# Designing a nanobody against bacterial deoxycytidylate deaminase

Target, a bacterial deoxycytidylate deaminase: MSDKWHDRFLRLAHEVASWSKDRSTQVGAVLIRDDRTPITFAYNGFPRNIDDMVEERHERPTKYQWTSHAEENAICNAARMGASTHGSTLYVTHYPCCGCARKIIQAGISRVVVDGATMDGPFMERWEADIKTSDTMFEEAGVSVVVATHAKTD

Starting nanobody, numbered sequentially along its chain: EVQLVESGGGVVQPGRSLRLSCAASGFILRESSMHWVRQAPGKGLEWIGNIRLFGRTHYNPSLKSLVTISRDDSTNTLYLQMNSLRAEDTAIYYCARAEYNTIIGPRALGELDYWGKGTLVTVSS

In silico complex, binder last:
Amino acid sequence: MSDKWHDRFLRLAHEVASWSKDRSTQVGAVLIRDDRTPITFAYNGFPRNIDDMVEERHERPTKYQWTSHAEENAICNAARMGASTHGSTLYVTHYPCCGCARKIIQAGISRVVVDGATMDGPFMERWEADIKTSDTMFEEAGVSVVVATHAKTD
Amino acid sequence: EVQLVESGGGVVQPGRSLRLSCAASGFILRESSMHWVRQAPGKGLEWIGNIRLFGRTHYNPSLKSLVTISRDDSTNTLYLQMNSLRAEDTAIYYCARAEYNTIIGPRALGELDYWGKGTLVTVSS
Repeated sequence: MSDKWHDRFLRLAHEVASWSKDRSTQVGAVLIRDDRTPITFAYNGFPRNIDDMVEERHERPTKYQWTSHAEENAICNAARMGASTHGSTLYVTHYPCCGCARKIIQAGISRVVVDGATMDGPFMERWEADIKTSDTMFEEAGVSVVVATHAKTD
Repeated sequence: EVQLVESGGGVVQPGRSLRLSCAASGFILRESSMHWVRQAPGKGLEWIGNIRLFGRTHYNPSLKSLVTISRDDSTNTLYLQMNSLRAEDTAIYYCARAEYNTIIGPRALGELDYWGKGTLVTVSS
């Protein structure tokens, strides 16, 4: 898949991310077949019908118990619709945490494309240890990982 | 545009050490899997090793005690440190980039999308 399609689908993932009500990090995910056919998309947030207007559920560290990650939501959306994720590519705005990495591997997703611009100082300070575990799992499982610069020169 | 420029090659005596540099532009080196590859006269390509996301390194087992790959993220520069050089280390040394961060080992040779022009290292007494 060419760099222009990485840019296109990462831009779409960022648009989807903007729909998230998360007060800290808005994450978007887009699942794409190997022929560029879209499967589904998702953003991080509370699961369907869970009251996201309760203030304390948005505060750290409690928010991590309530929030469903964009990656897992995308996989679950595909499952709800009976769409296979095997051999697909996951475009995600932020590097997956280890919990999502396990789900990505078990869903048969073959490639992950991440926007390198989101791997900034605050994100890395918070998540580096977790995503290092993700990186190890992807290597051992044979999942291809691309860290892309979303702002490739026009 | 992606560019890779090696430097630091030259003539060096056996037993000495040498550090090669690879200046990268057009992409963030820290986010890529960066590889060193060499080709001795009349021989095929030999994968030396790589450095990738999180600073993780992998080396050709036959060379692992003799080489160290590192990078300077602030200058977007890749390095190859070679120690105890011998005549058989005479080769053209290339730096190269792989798109996929999780490709390692000799199979990476088929997945390198950008190559430098190489720098010649000659080890002679």

All structures and binding outcomes here are computed predictions, and none has been measured in an experiment.

## 1. R56Q and T102Y

Is R56Q with T102Y an upgrade over the starting design? No, it is a predicted downgrade.

The binder's Arg56, in CDR2, forms a salt bridge with the target's Asp135 and hydrogen bonds to Thr136 and the Lys132 backbone. Thr102, in CDR3, nestles against the target's Phe138, Glu139 and Val145 and hydrogen bonds to the Val143 backbone. The variant cannot be placed reliably, so lost charge and added bulk both remain possible causes.

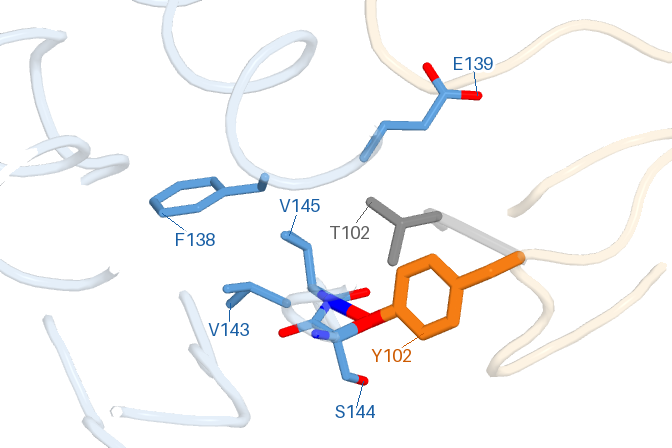
T102Y beside the target's Phe138, Glu139 and Val145, with the old side chain gray, the new one orange and target residues blue. Throughout, dashed lines are the polar contacts of just the one model drawn; the text follows the consensus of the predictions, so the two can differ.

## 2. F54Y

How does F54Y compare with the starting design? It probably underperforms it.

Phe54, in the binder's CDR2, lies against the target's Met124, Glu128, Ile131, Lys132 and Asp135, all in helices. Tyrosine adds only a hydroxyl, which may be hard to fit or costly to bury here. That is an inference, since the variant yields no trustworthy model of the complex.

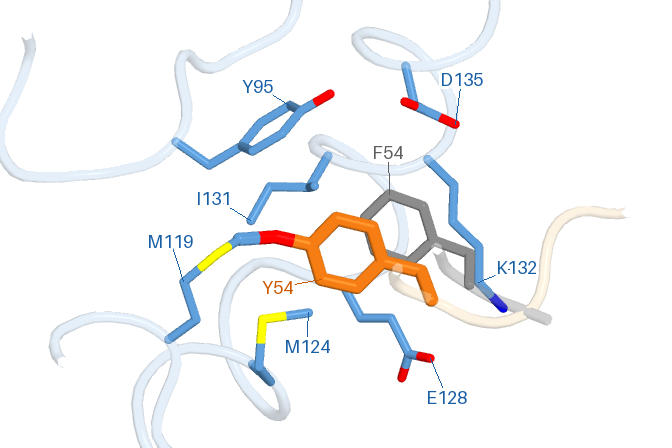
F54Y among the target's Met124, Glu128, Ile131, Lys132 and Asp135.

## 3. E31L

Is E31L worth synthesizing, judging by predicted binding? Yes, likely so: it is expected to bind far better than the start.

The binder's Glu31, in CDR1, holds a charged side chain against the target's nonpolar Gly116 and Val147. Leucine keeps those contacts and adds Met119 and Thr149, while the binder's Arg30 gains a hydrogen bond to the Met119 backbone. A hydrophobic side chain seems to suit this patch, since it sheds water more readily than a carboxylate. E31L is carried forward as the best design so far.

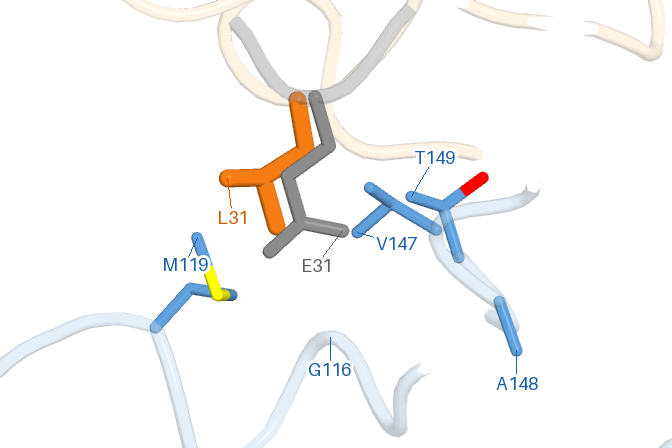
E31L with the target's Gly116, Met119, Val147 and Thr149.

## 4. I28V and L31T

Do I28V and L31T improve on the best design so far? No, they are a computed downgrade.

In CDR1, Ile28 only grazes the target's Thr149, and valine makes no lasting contact. Thr31 still meets the target's Met119 and Val147 but gives up Gly116 and Thr149. Shorter side chains probably cover the patch less well, though the two effects cannot be separated.

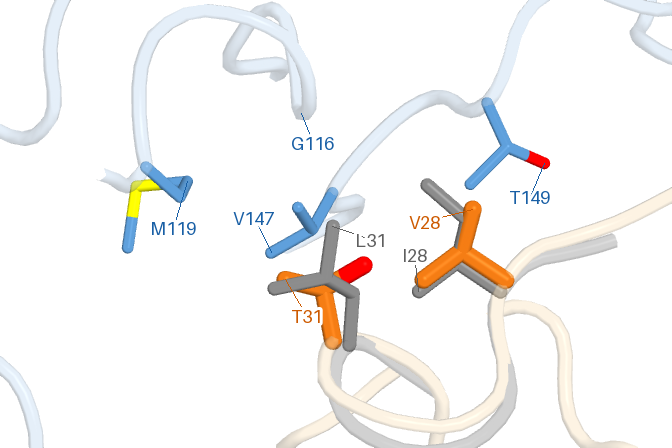
L31T and I28V near the target's Gly116, Met119, Val147 and Thr149.

## 5. R52Q and H58L

How does the binder fare with R52Q and H58L? It probably falls far short of the best design so far.

In CDR2, Arg52 forms salt bridges with the target's Asp135 and Glu139, and His58 hydrogen bonds to Glu139. Neither replacement stays in touch with the target, and the binder's Arg56 loses its bond to the Lys132 backbone. Together the mutations strip partners from an acidic stretch of helix, which likely explains the drop.

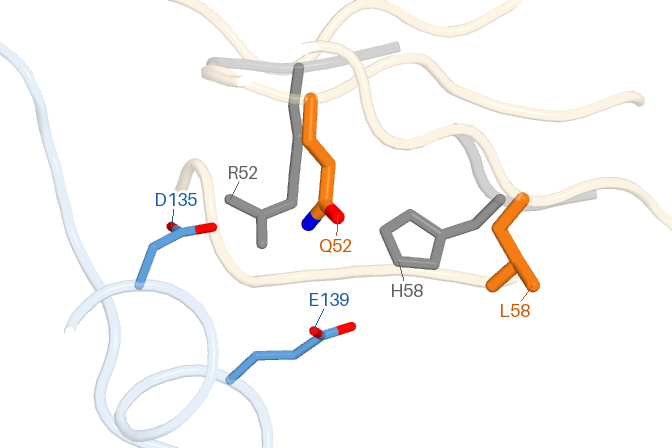
R52Q and H58L opposite the target's Asp135 and Glu139.

## 6. F54R

Does its modelled binding make F54R worth producing? No, it is expected to bind far worse than the best design so far.

The binder's Phe54 rests on the target's Met124, Ile131, Lys132 and Asp135. Arginine might seem a good partner for that aspartate, but the variant finds no dependable position on the target. Plausibly, a flexible, charged side chain cannot replace a flat ring against methionine and isoleucine.

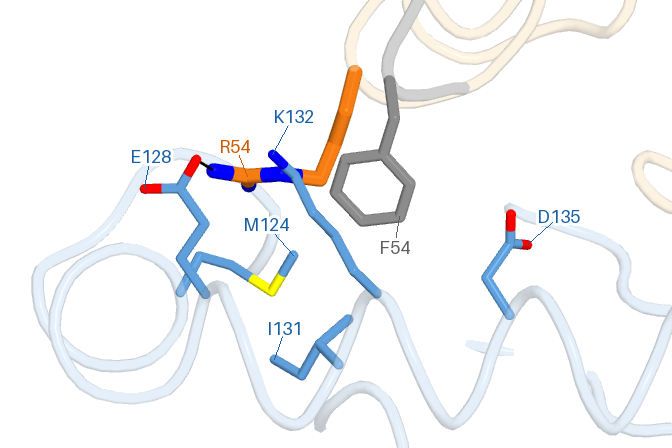
F54R with the target's Met124, Ile131, Lys132 and Asp135.

## 7. F54W

Is F54W an upgrade over the best design so far? No, predicted binding weakens.

Tryptophan keeps phenylalanine's contacts with the target's Ile131 and Lys132 and reaches Met119, but leaves Met124 and Asp135. Although the binder's Arg56 and Glu99 gain contacts, its Arg30 loses the bond to Met119 and its Leu53 parts from the target's Tyr95. The larger ring appears to unsettle the surrounding fit.

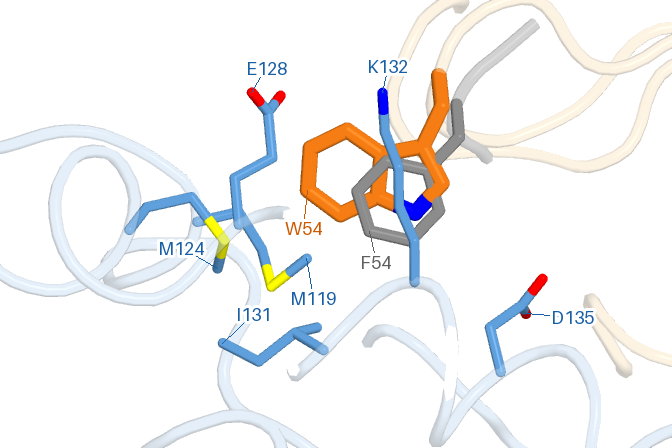
F54W beside the target's Met119, Met124, Ile131 and Lys132.

## 8. E99L and T102R

What do E99L and T102R do to this binder? It probably underperforms the best design so far by a wide margin.

In CDR3, position 99 only skims the target as either glutamate or leucine. Thr102 fits against the target's Phe138, Glu139 and Val145 and hydrogen bonds to the backbone of Val143 and Val145. Arginine instead meets Gly142 and Ser144, bonding to the Gly142 backbone, and the binder's Asn101 gains a bond to the Val145 backbone. Losing threonine's fit may outweigh these additions, though E99L could contribute too.

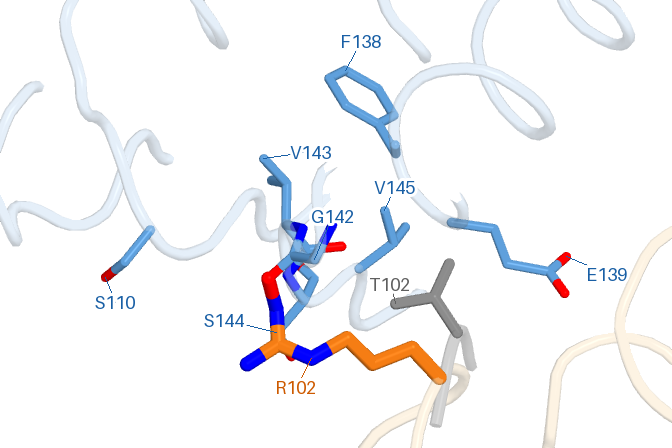
T102R with the target's Phe138, Glu139, Gly142 and Ser144.

## 9. T102K

Does T102K merit synthesis on the strength of its computed binding? No, it is predicted to bind worse than the best design so far.

The binder's Lys102 merely brushes the target's Ser144, keeping neither threonine's backbone bonds nor its contacts around Phe138. The nearby Glu139 forms no salt bridge with it. This single mutation suggests that a short side chain with a hydroxyl serves the site better than a long, charged one.

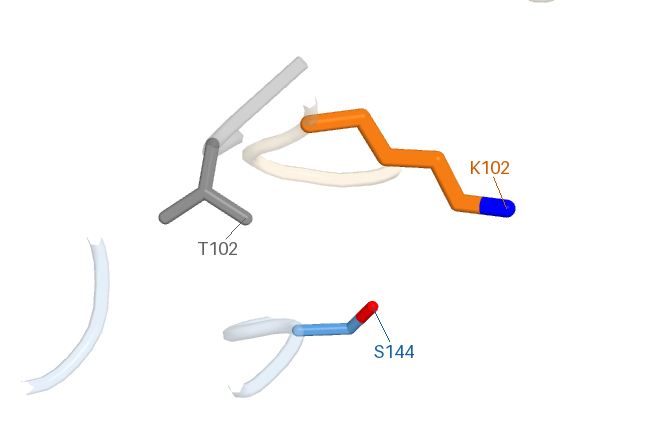
T102K near the target's Ser144, with the earlier binder superimposed on the variant's pose.

## 10. R52Y and T102I

Is R52Y with T102I an advance on the best design so far? No, it is a large predicted downgrade.

Tyrosine cannot reproduce the salt bridges from the binder's Arg52 to the target's Asp135 and Glu139. Isoleucine is branched like the binder's Thr102 but has no hydroxyl to offer the target's backbone. Either loss could matter, and the modelled complex is too uncertain to show the new contacts.

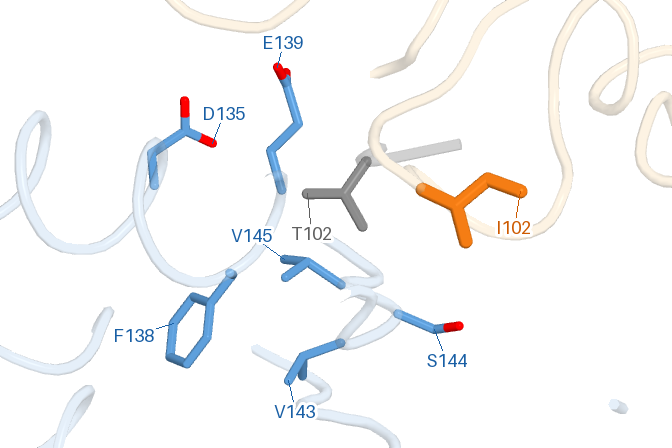
T102I near the target's Phe138, Glu139 and Val145, with the variant superimposed on the earlier design's pose.

## 11. R52H

How does R52H measure up to the best design so far? It probably performs far worse.

Histidine is shorter than arginine and mostly neutral, and it scarcely reaches the target's Asp135 and Glu139. The salt bridges vanish, and the binder's Arg56 and Thr102 lose bonds to the target's backbone at Lys132 and Val145. The binder's Glu99 does gain a hydrogen bond to the target's His6. With position 52 changed alone, the result points to a need for arginine's reach and charge.

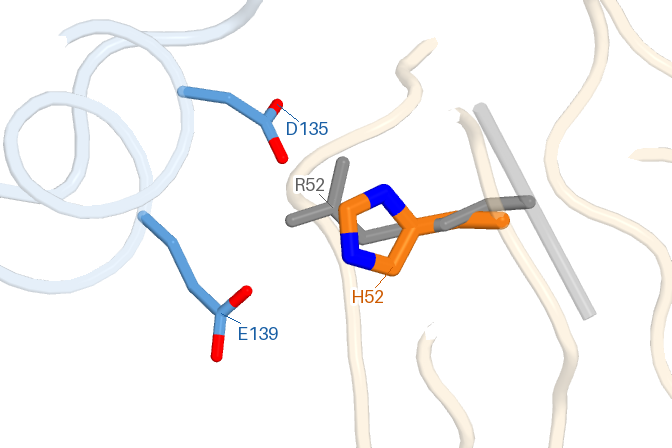
R52H opposite the target's Asp135 and Glu139.

## 12. G26L and E99F

Is a variant with G26L and E99F worth synthesizing? No, it is expected to bind worse than the best design so far.

Gly26, in CDR1, lightly touches the target's Ala151, while leucine makes no consistent contact. The binder's Phe99, like the glutamate before it, only grazes the target's Met1, His6 and Val146, and its Thr102 slips away from Phe138. The added hydrophobic bulk seems to find nothing to hold, though these faint contacts do not show which mutation hurts.

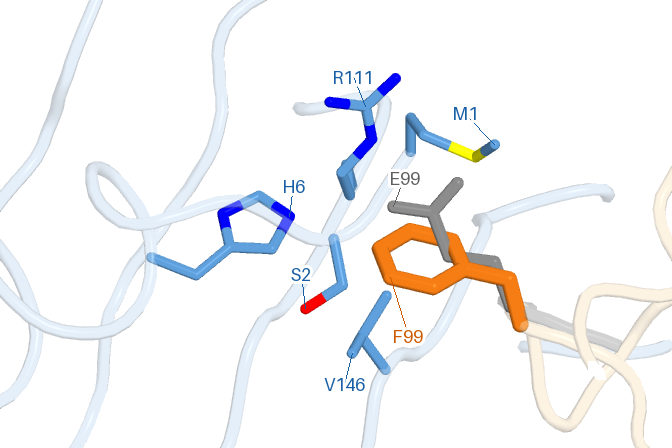
E99F near the target's Met1, His6, Arg111 and Val146.

## 13. N101T

Is N101T an upgrade over the best design so far? No, it is predicted to be a sideways move and is not kept.

Asn101, in CDR3, leans on the target's Val145, and their backbones share a hydrogen bond. Threonine preserves that bond and trades the packing for a side-chain bond to the same backbone, while the binder's Glu99 gains one to His6. The main-chain pairing is probably what counts, and either residue supplies it.

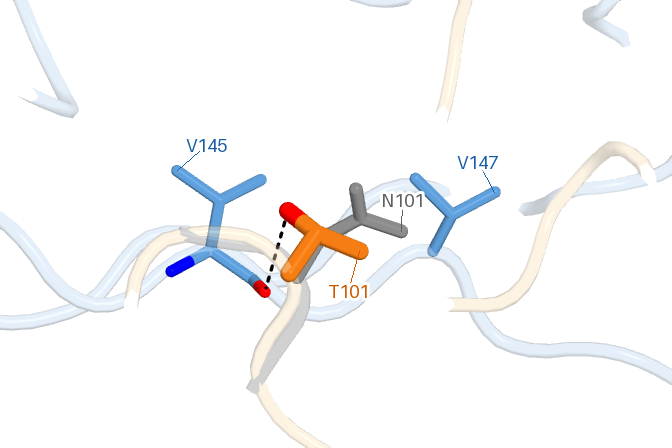
N101T alongside the target's Val145 and Val147.

## 14. L31R

How does L31R affect the binder? It probably underperforms the best design so far.

The binder's Arg31 stays against the target's Gly116, bonds to its backbone and forms a salt bridge with Asp120, but gives up leucine's contacts with Met119, Val147 and Thr149. Elsewhere in the binder, Arg30 loses its bond to Met119 and Thr102 leaves Phe138, although Glu99 bonds to His6. The new polar contacts apparently do not repay the lost hydrophobic ones.

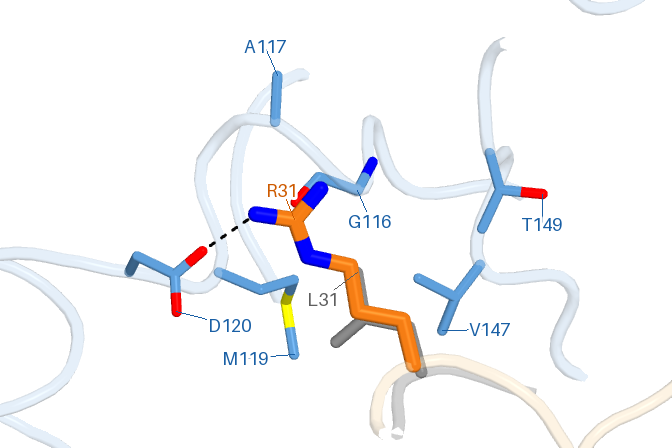
L31R with the target's Gly116, Met119, Asp120 and Val147.

## 15. Y100E

Is Y100E worth making, going by its expected affinity? Probably not; predicted binding looks unchanged, so the best design so far stands.

Tyr100, in CDR3, hydrogen bonds to the target's Arg111 and lies across Arg111, Ser144 and Val146. Glutamate contacts just Ser144, with a hydrogen bond. The binder's Glu99 also nears the target's like-charged Asp3, and its Thr102 loses the bond to Val145. The contacts do not explain why this costs so little, but the ring seems dispensable.

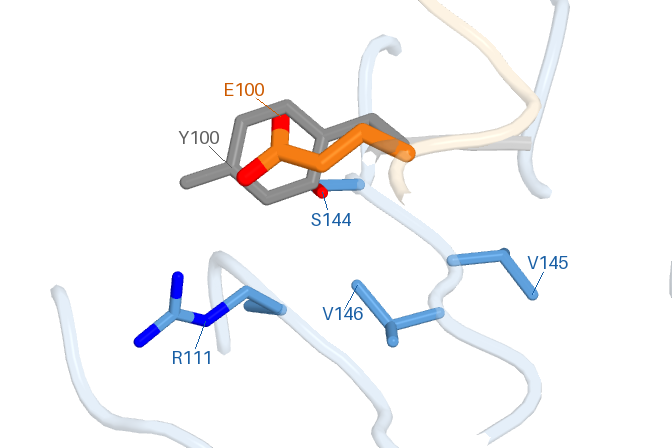
Y100E beside the target's Arg111, Ser144 and Val146.

## 16. T102F

Does T102F improve on the best design so far? No, it is a modelled downgrade.

The binder's Phe102 retains contact with the target's Phe138, Glu139 and Val145 and adds Asp135, but the hydrogen bonds to the Val143 and Val145 backbone disappear. Broader contact appears to be a poor exchange for those bonds.

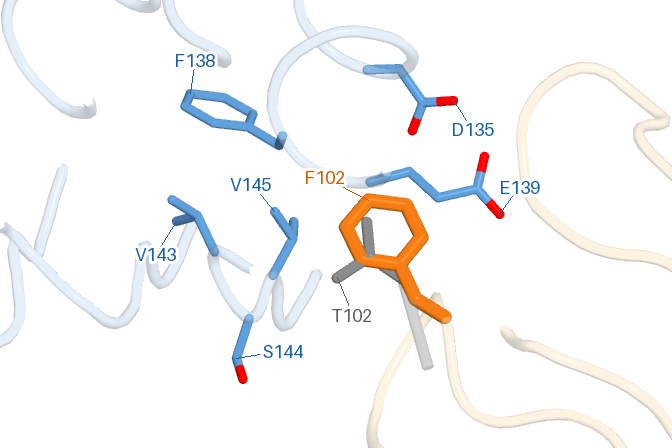
T102F among the target's Asp135, Phe138, Glu139 and Val145.

## 17. R56K and Y100S

How does R56K with Y100S compare with the best design so far? It probably outperforms it, and both mutations are kept.

The binder's Lys56 retains the salt bridge with the target's Asp135 and the hydrogen bond to Thr136, dropping arginine's packing against Asp135 and its bond to the Lys132 backbone. The binder's Ser100 replaces tyrosine's wider contacts with a hydrogen bond to the target's Ser144. Smaller side chains may settle more easily, but the contacts do not explain the gain, and neither mutation can take the credit alone.

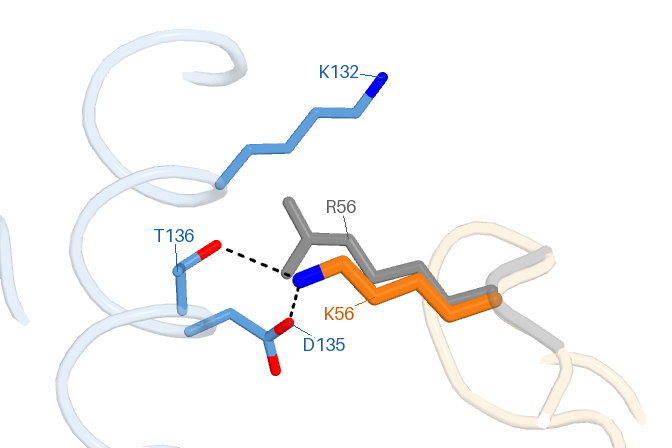
R56K with the target's Lys132, Asp135 and Thr136.

## What this target wants from a binder

The best design overall carries E31L, R56K and Y100S. It is predicted to bind far better than the start, and its interface is modelled with moderate confidence.

Its sequence: EVQLVESGGGVVQPGRSLRLSCAASGFILRLSSMHWVRQAPGKGLEWIGNIRLFGKTHYNPSLKSLVTISRDDSTNTLYLQMNSLRAEDTAIYYCARAESNTIIGPRALGELDYWGKGTLVTVSS

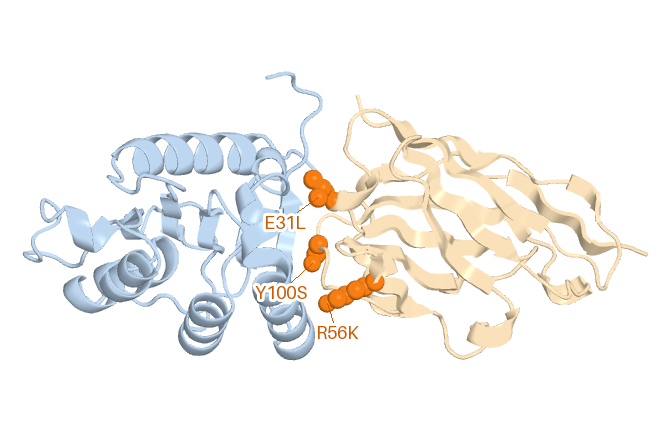
The whole final complex, with the target pale blue, the binder pale orange and the side chains from E31L, R56K and Y100S as orange spheres.

The predictions favor a binder that covers the target's nonpolar surface with well-sized hydrophobic side chains: Leu31 against Gly116, Met119, Val147 and Thr149, and Phe54 against Met124 and Ile131. The binder's Leu53, never varied, adds contact with Tyr95 and Met119. Opposite the target's acidic Asp135 and Glu139, they favor long, positive side chains, with arginine at 52 and lysine or arginine at 56, alongside a hydrogen bond from His58.

In CDR3, they favor hydrogen bonds to the target's backbone around Val143 and Val145, from the main chain at 101 and a compact threonine at 102. Positions 100 and 101 tolerate the polar replacements tried.

The predictions argue against charge at binder position 31, a larger or more polar residue at 54, loss of arginine at 52, and long or bulky side chains at 102.